An arginine on the surface of the target, a YhcH/YjgK/YiaL family protein, met the starting minibinder with a salt bridge, a hydrogen bond and nonpolar packing all at once. The structures here were computed, and so was every effect on binding; none came from an experiment.

Target sequence: MIIGNIEHLDRIPYLPQKLKNAIEYVRDNVNANTPLGRYEIDENIFFMVSDNSTRLATDANPEYHRRYIDIQIVLNGAEGMAFSALPAHTEVIEDRLIQDDIAFVKTPSEETMFIAHANDFVIFYPGELHKPLCAINQQLAKIRKVVVKVDINCL

Starting binder: SNTERAVAFALEQFREHSGDEDATARVDPERSGPRLWTILVDSPAEDRQWEVVVELLKSGELSINSMYAGPPARLRRR

This is the structural model for those sequences.
């Protein structure tokens, strides 16, 4: 798990080059006028531009992936992201790993909240537990975000 | 059923986003389960199919996990 800002990638030494290149592509090519949708960078890397509404953190279940690395980038607004330093270890609520590369689990007893503002990102590796789209101070909001998916096998 | 709720919710949220009142929606049963549904939304105005992923929250409320355009539709029947 790596926290950063798309305008300050030089502050992250040893960032895998393919992850850095993907972030730079989004920074340089995605803006407020980019249509919502799925975009391919190459056969191993794609991204989704979406508008989302936040939900209360206590109402959401955390998720993890098995194949793709998530690079979650906030473009507009602010997003709470709860996560754990431990690998996914709580009871599986719904396993969609084969179909959709996602599983939902029960909230662990310990979570860390990061508040991502515009141009902030978090990189979640496969197996890293995260709960995106959390409301900040229980204030529901609309945000624009990019999720980059990088196949772990191409690193 | 919660599946019917998820389809209706996805369609309503898509129409609010796009303004396409002629859009239709159906569940993708191969990519849906009891707490997470993939809803396929056909948008005639955009000539595109959208994928709307709906999540069931602990409260029983529904939330949009993701909404994005899928592969472009062609003028020929799919």
């Amino acid at each position: 798990m790596i926290i950063g800002n798309i305008e300050h990638l030089d502050r992250i030494p040893y960032l895998p080059q393919k992850l850095k290149n993907a972030i730079e592509y989004v920074r340089d090519n995605v803006n407020a006028n980019t249509p919502l949708g799925r975009y391919e960078i190459d056969e191993n890397i794609f991204f989704m531009v979406s508008d989302n509404s936040t939900r209360l953190a206590t109402d959401a279940n955390p998720e993890y992936h098995r194949r793709y690395i998530d690079i979650q980038i906030v473009l507009n607004g602010a997003e709470g992201m709860a996560f754990s330093a431990l690998p996914a270890h709580t009871e599986v609520i719904e396993d969609r790993l084969i179909q959709d590369d996602i599983a939902f689990v029960k909230t662990p007893s310990e979570e860390t909240m990061f508040i991502a503002h515009a141009n902030d990102f978090v990189i979640f590796y496969p197996g890293e537990l995260h709960k995106p789209l959390c409301a900040i101070n229980q204030q529901l909001a609309k945000i624009r975000k990019v999720v980059v998916k990088v196949d772990i096998n191409c690193l | 059923s919660n599946t019917e709720r998820a389809v209706a919710f996805a369609l309503e949220q898509f129409r609010e986003h796009s303004g396409d009142e002629d859009a239709t929606a159906r569940v993708d049963p191969e990519r849906s389960g009891p707490r997470l549904w993939t809803i396929l939304v056909d948008s005639p105005a955009e000539d595109r199919q959208w994928e709307v992923v709906v999540e069931l929250l602990k409260s029983g409320e529904l939330s949009i996990n993701s909404m994005y355009a899928g592969p472009p539709a062609r003028l020929r029947r799919r």

That arginine was R55, and its partners were binder residues E55, S63 and L57. The starting binder served as the first lead.

## Design 1: L57Y

Binder L57, on strand 3, rested against target R55 and D59. With tyrosine there, the design ranked far lower than the start and could not be placed reliably on the target. The aromatic ring may have been too bulky for this spot.

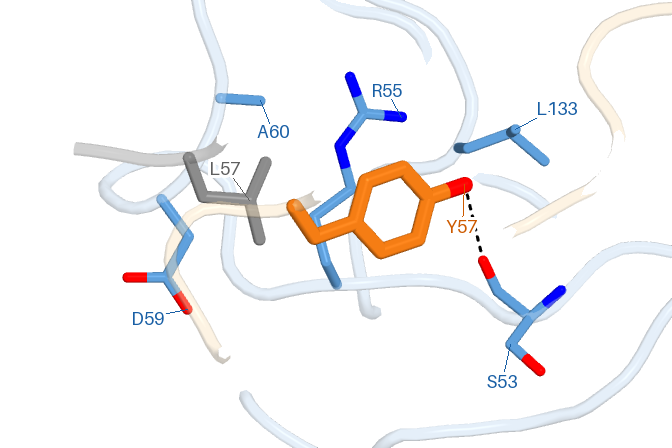
L57Y near target R55 and D59, with the old side chain gray, the new one orange and target residues blue. These views use one predicted model apiece and draw its polar contacts as dashes; some don't hold up in repeat predictions, and the text doesn't count them.

## Design 2: R35K

The backbone of binder loop residue R35 hydrogen-bonded to target E94. Lysine left the ranking essentially unchanged and was not kept. It preserved that bond and added packing against target I93, perhaps offset by hydrogen bonds lost elsewhere, to target T107 and N52.

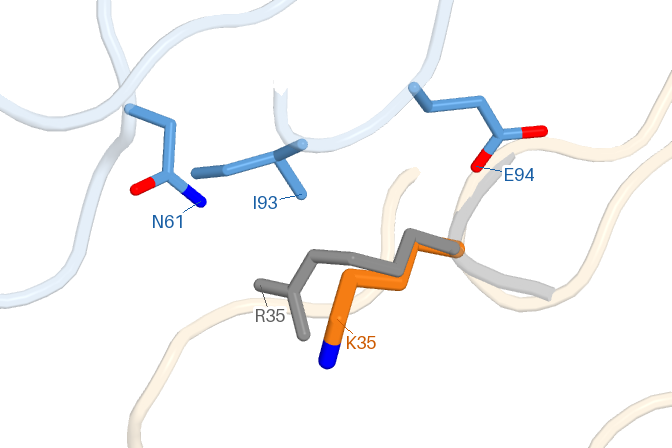
R35K beside target N61, I93 and E94.

## Design 3: H17R

H17, on the binder's first helix, lay against target L36. Arginine ranked far higher, and this design became the current lead.

R17 formed a salt bridge with target D51, despite the nearby positive charge of target R144. Binder I64 and M67 also gained backbone-to-backbone hydrogen bonds with target S53 and D51. The long, charged side chain probably helped seat binder strand 4 along the target's strand, outweighing bonds lost to target E94 and T107.

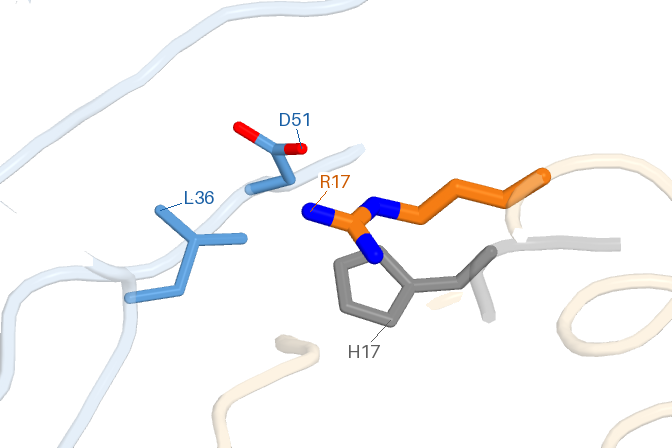
H17R with target L36 and D51.

## Design 4: P34S and S66Q

Binder P34 packed against target E94, while S66 on strand 4 only grazed target S50, D51 and N52. The pair ranked lower than the current lead. S34 hydrogen-bonded to E94 and Q66 reached target M48, but the strand pairing at binder I64 and M67 disappeared, a likely cost attributable to either mutation.

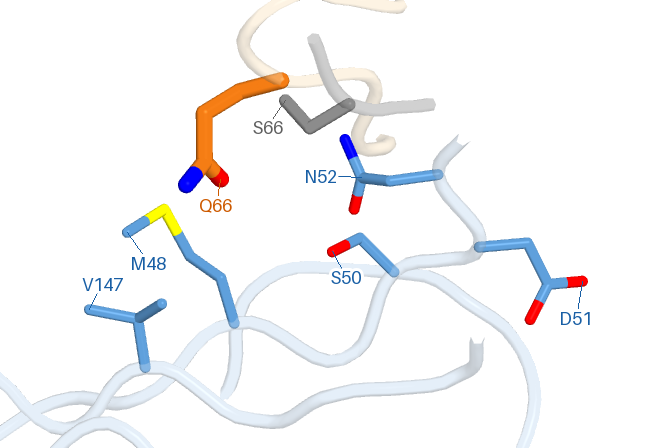
S66Q near target M48, S50, D51 and N52.

## Design 5: P34L and S66T

The same proline, against target E94, became leucine, and the lightly engaged serine became threonine. This design also ranked lower. The L34 backbone bonded to E94, T66 made little contact, and the same strand pairing vanished. Losing proline's rigidity or enlarging position 66 could have been responsible.

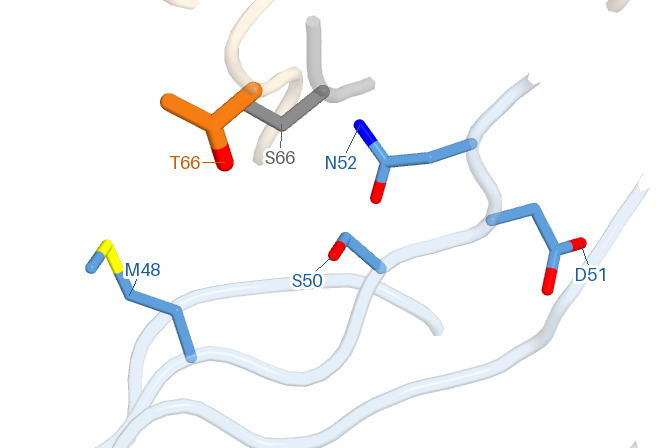
S66T alongside target M48, S50, D51 and N52.

## Design 6: S59H and N65V

Binder S59 held target D59 through both backbone and side chain, and the N65 backbone bonded to target N52. Together, the mutations ranked far lower. V65 kept its backbone bond, but H59 retained only a side-chain bond, and binder K58 lost a backbone bond to D59. A looser grip on that aspartate was a plausible cause, though valine may have contributed.

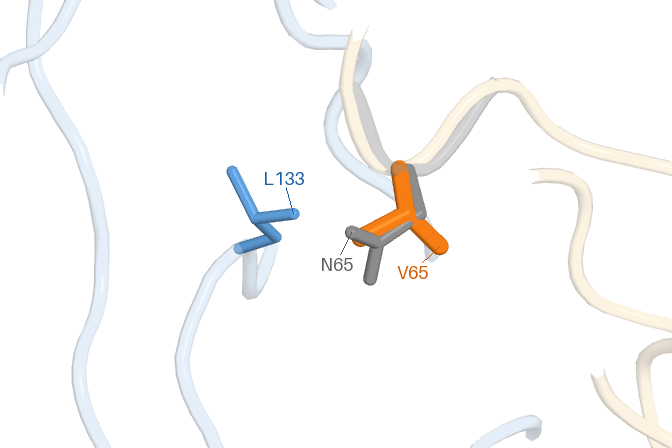
N65V near target L133.

## Design 7: S32N and A69V

Binder S32 and A69 made backbone hydrogen bonds to target R96 and R38, respectively. Replacing both lowered the ranking. Those bonds gave way to glancing contacts, and the salt bridge from binder R17 to target D51 broke. A new bridge from binder R31 to target D100 apparently could not compensate.

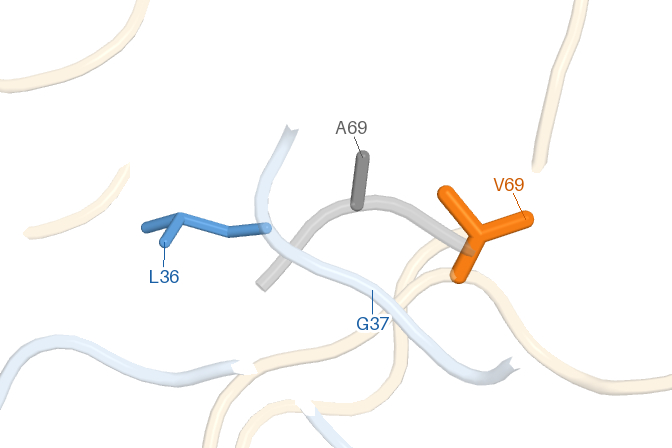
A69V beside target L36 and G37.

## Design 8: S32D

Here binder S32, with its backbone bond to target R96, changed alone. Aspartate ranked lower than the current lead. It scarcely reached R96, and again binder R31 gained a salt bridge while R17 lost its own. Serine may have supported a loop shape that suited the wider interface.

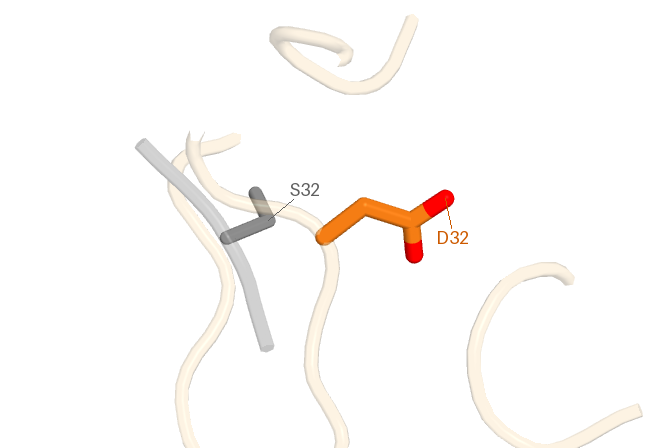
S32D, with the old binder laid onto the new pose and no target residue close enough to draw.

## Design 9: R17Q

Binder R17 was paired with target D51, close to target R144. The glutamine version ranked far lower. Q17 settled against target L36, the binder shifted, and binder I64 lost its backbone bond to target S53. A neutral amide seemingly could not replace the charge pair.

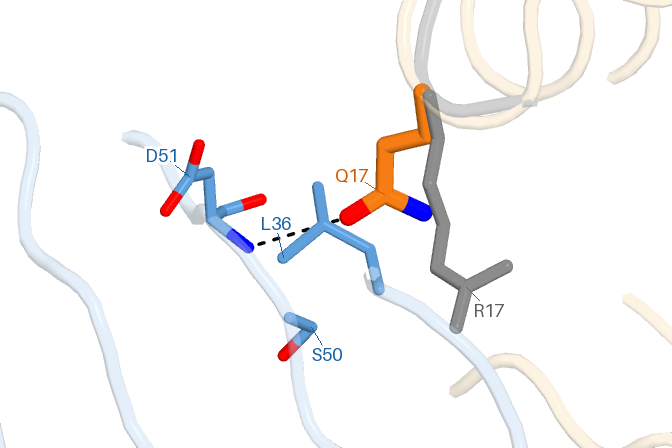
R17Q near target L36, S50 and D51, with the old binder laid onto the new pose.

## Design 10: R17N

Asparagine next replaced the arginine that bridged to target D51. It too ranked far lower. N17 found no stable partner, and binder I64 and M67 both lost their strand pairing. Position 17 appeared to need reach and positive charge.

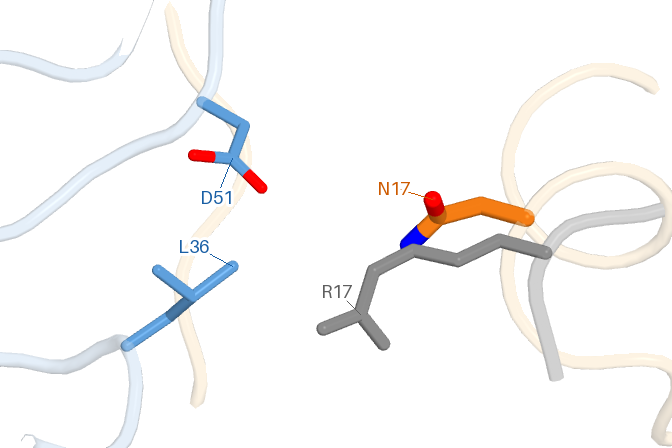
R17N with target L36 and D51.

## Design 11: L36A

The binder's own L36, on strand 2, leaned on target F104 and made a backbone bond to target R96. Trimming it to alanine gave a lower ranking. A36 kept both contacts and added a backbone bond to target E94, but the pose moved and binder R17 lost its salt bridge. Leucine's bulk may have helped set the docking angle.

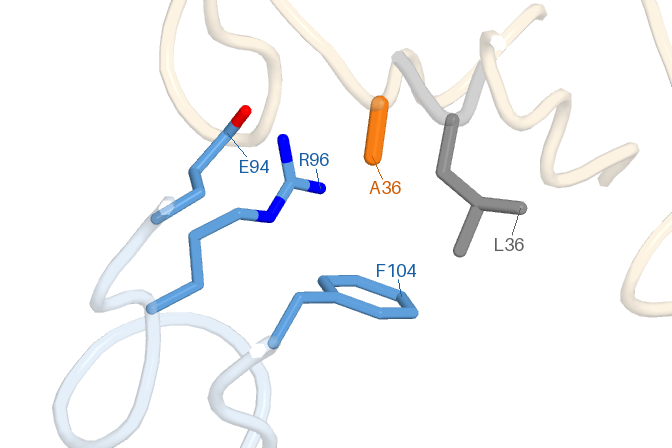
L36A among target E94, R96 and F104.

## Design 12: G33W and S63N

Binder G33 skimmed target E94 and R96, while S63 lightly met target S53, T54 and R55. This combination ranked far lower. No dependable pose emerged, so contacts could not explain the drop or single out either mutation.

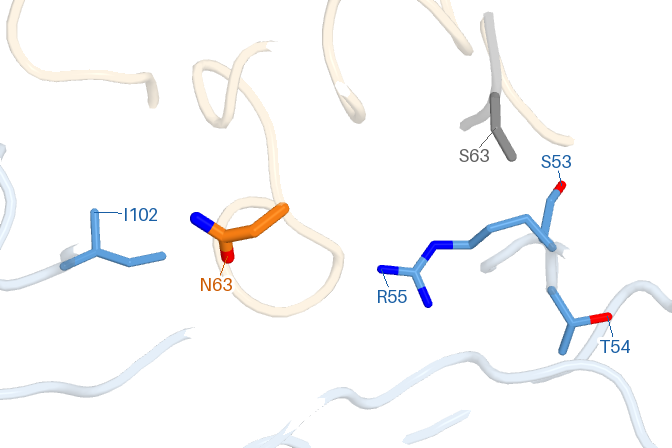
S63N near target S53, T54 and R55, with the variant laid onto the earlier design's pose.

## Design 13: R35H

In the current lead, binder R35 only brushed target N61 and E94. Histidine ranked higher and was carried forward. H35 hydrogen-bonded to E94, and binder K58 gained a bond to N61. The compact ring probably placed a hydrogen-bond donor better than the longer, more flexible arginine or lysine.

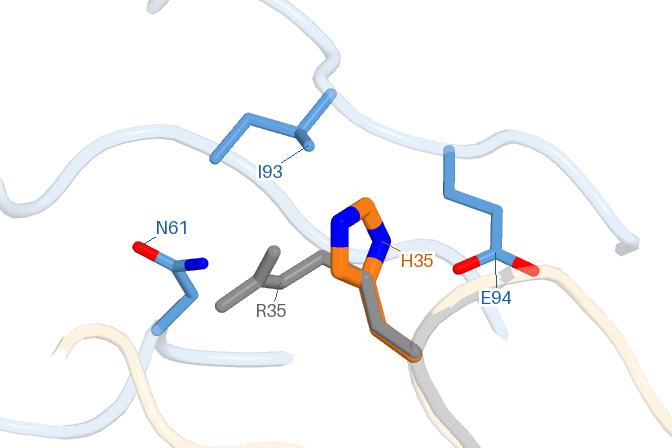
R35H beside target N61, I93 and E94.

## Design 14: L57E and S63T

Binder L57 still sat against target R55 and D59, with S63 at the fringe of target S53, T54 and R55. The double mutant ranked far lower, and its placement was uncertain. Glutamate may have sacrificed nonpolar packing and repelled D59, though its effect was not isolated.

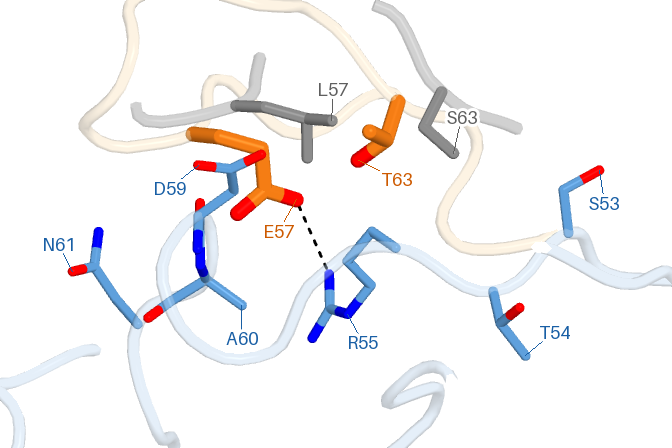
L57E and S63T near target S53, T54, R55 and D59.

## Design 15: E30N and G33Y

Both binder loop residues made only marginal contact, E30 with target Q99 and G33 with target E94 and R96. The design ranked about level, so the current lead stayed. N30 remained peripheral, while Y33 packed against target R96, D100 and F104 and hydrogen-bonded to D100. Contacts lost at binder R31, S32 and P34 may have cancelled those gains.

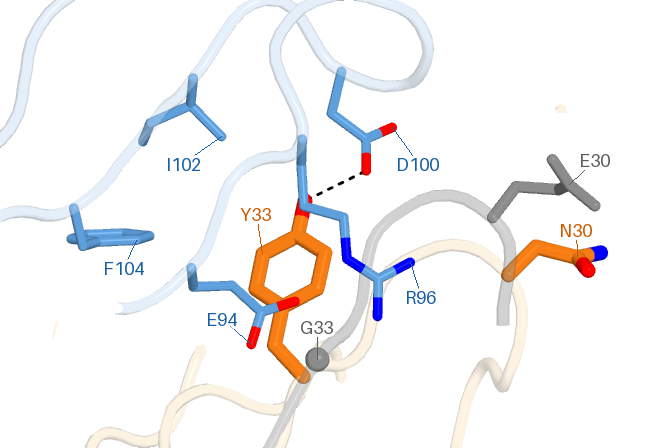
G33Y and E30N with target E94, R96, D100 and F104.

## Design 16: S63T and S66A

These binder strand 4 serines made faint contact, S63 with target S53 to R55 and S66 with target S50 to N52. The pair ranked higher and became the current lead.

Both new residues remained lightly engaged, so contacts did not explain the gain. Threonine's preference for strands or alanine's small size might have helped. Threonine's presence here also pointed toward L57E as the likelier problem in design 14.

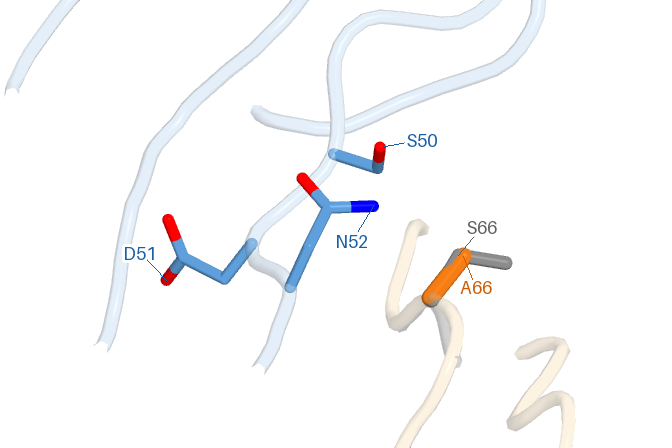
S66A opposite target S50, D51 and N52.

## Design 17: K58L and N65R

Binder K58 paired its backbone with target D59 and hydrogen-bonded to target N61, while the N65 backbone bonded to target N52. The ranking hardly moved, and neither mutation was kept.

Both backbone interactions survived. L58 traded the N61 bond for packing against target A60. R65 reached target L133 and formed a salt bridge with target E63, but repulsion from target R55 may have offset the benefit.

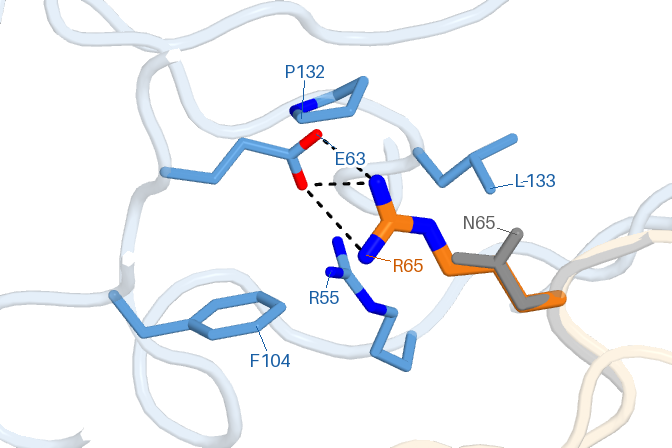
N65R among target R55, E63 and L133.

## The final design

Design 16 was the best overall, carrying H17R, R35H, S63T and S66A. It ranked far higher than the start, with a confidently predicted interface.

Final binder: SNTERAVAFALEQFRERSGDEDATARVDPERSGPHLWTILVDSPAEDRQWEVVVELLKSGELTINAMYAGPPARLRRR

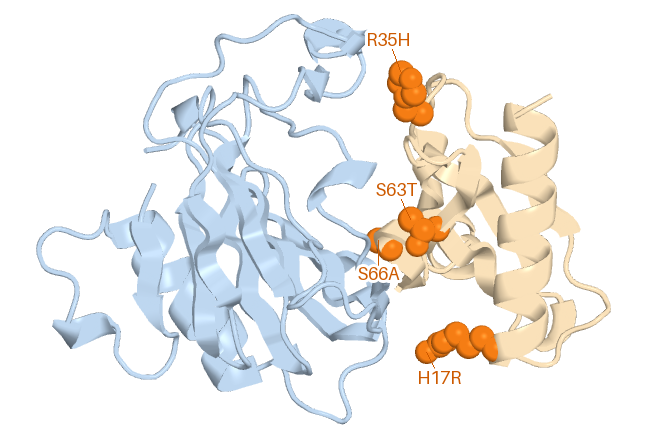
The final complex, with the target pale blue, the binder pale orange and side chains that differ from the start as orange spheres.

## What the target wanted

Above all, the predictions favored arginine at binder position 17, reaching target D51, together with backbone pairing along binder strand 4. They also preferred histidine at 35 for target E94, leucine at 36 against target F104, serine at 32, and the combination of threonine at 63 with alanine at 66.

The favored interface kept binder E55 and L57 against target R55, binder K58 and S59 around target D59, and the aromatic W50 and Y68 on the patch around target L36. The predictions argued against neutral amides at 17, tyrosine or probably an acid at 57, and new local contacts gained at the expense of the D51 salt bridge or the strand pairing.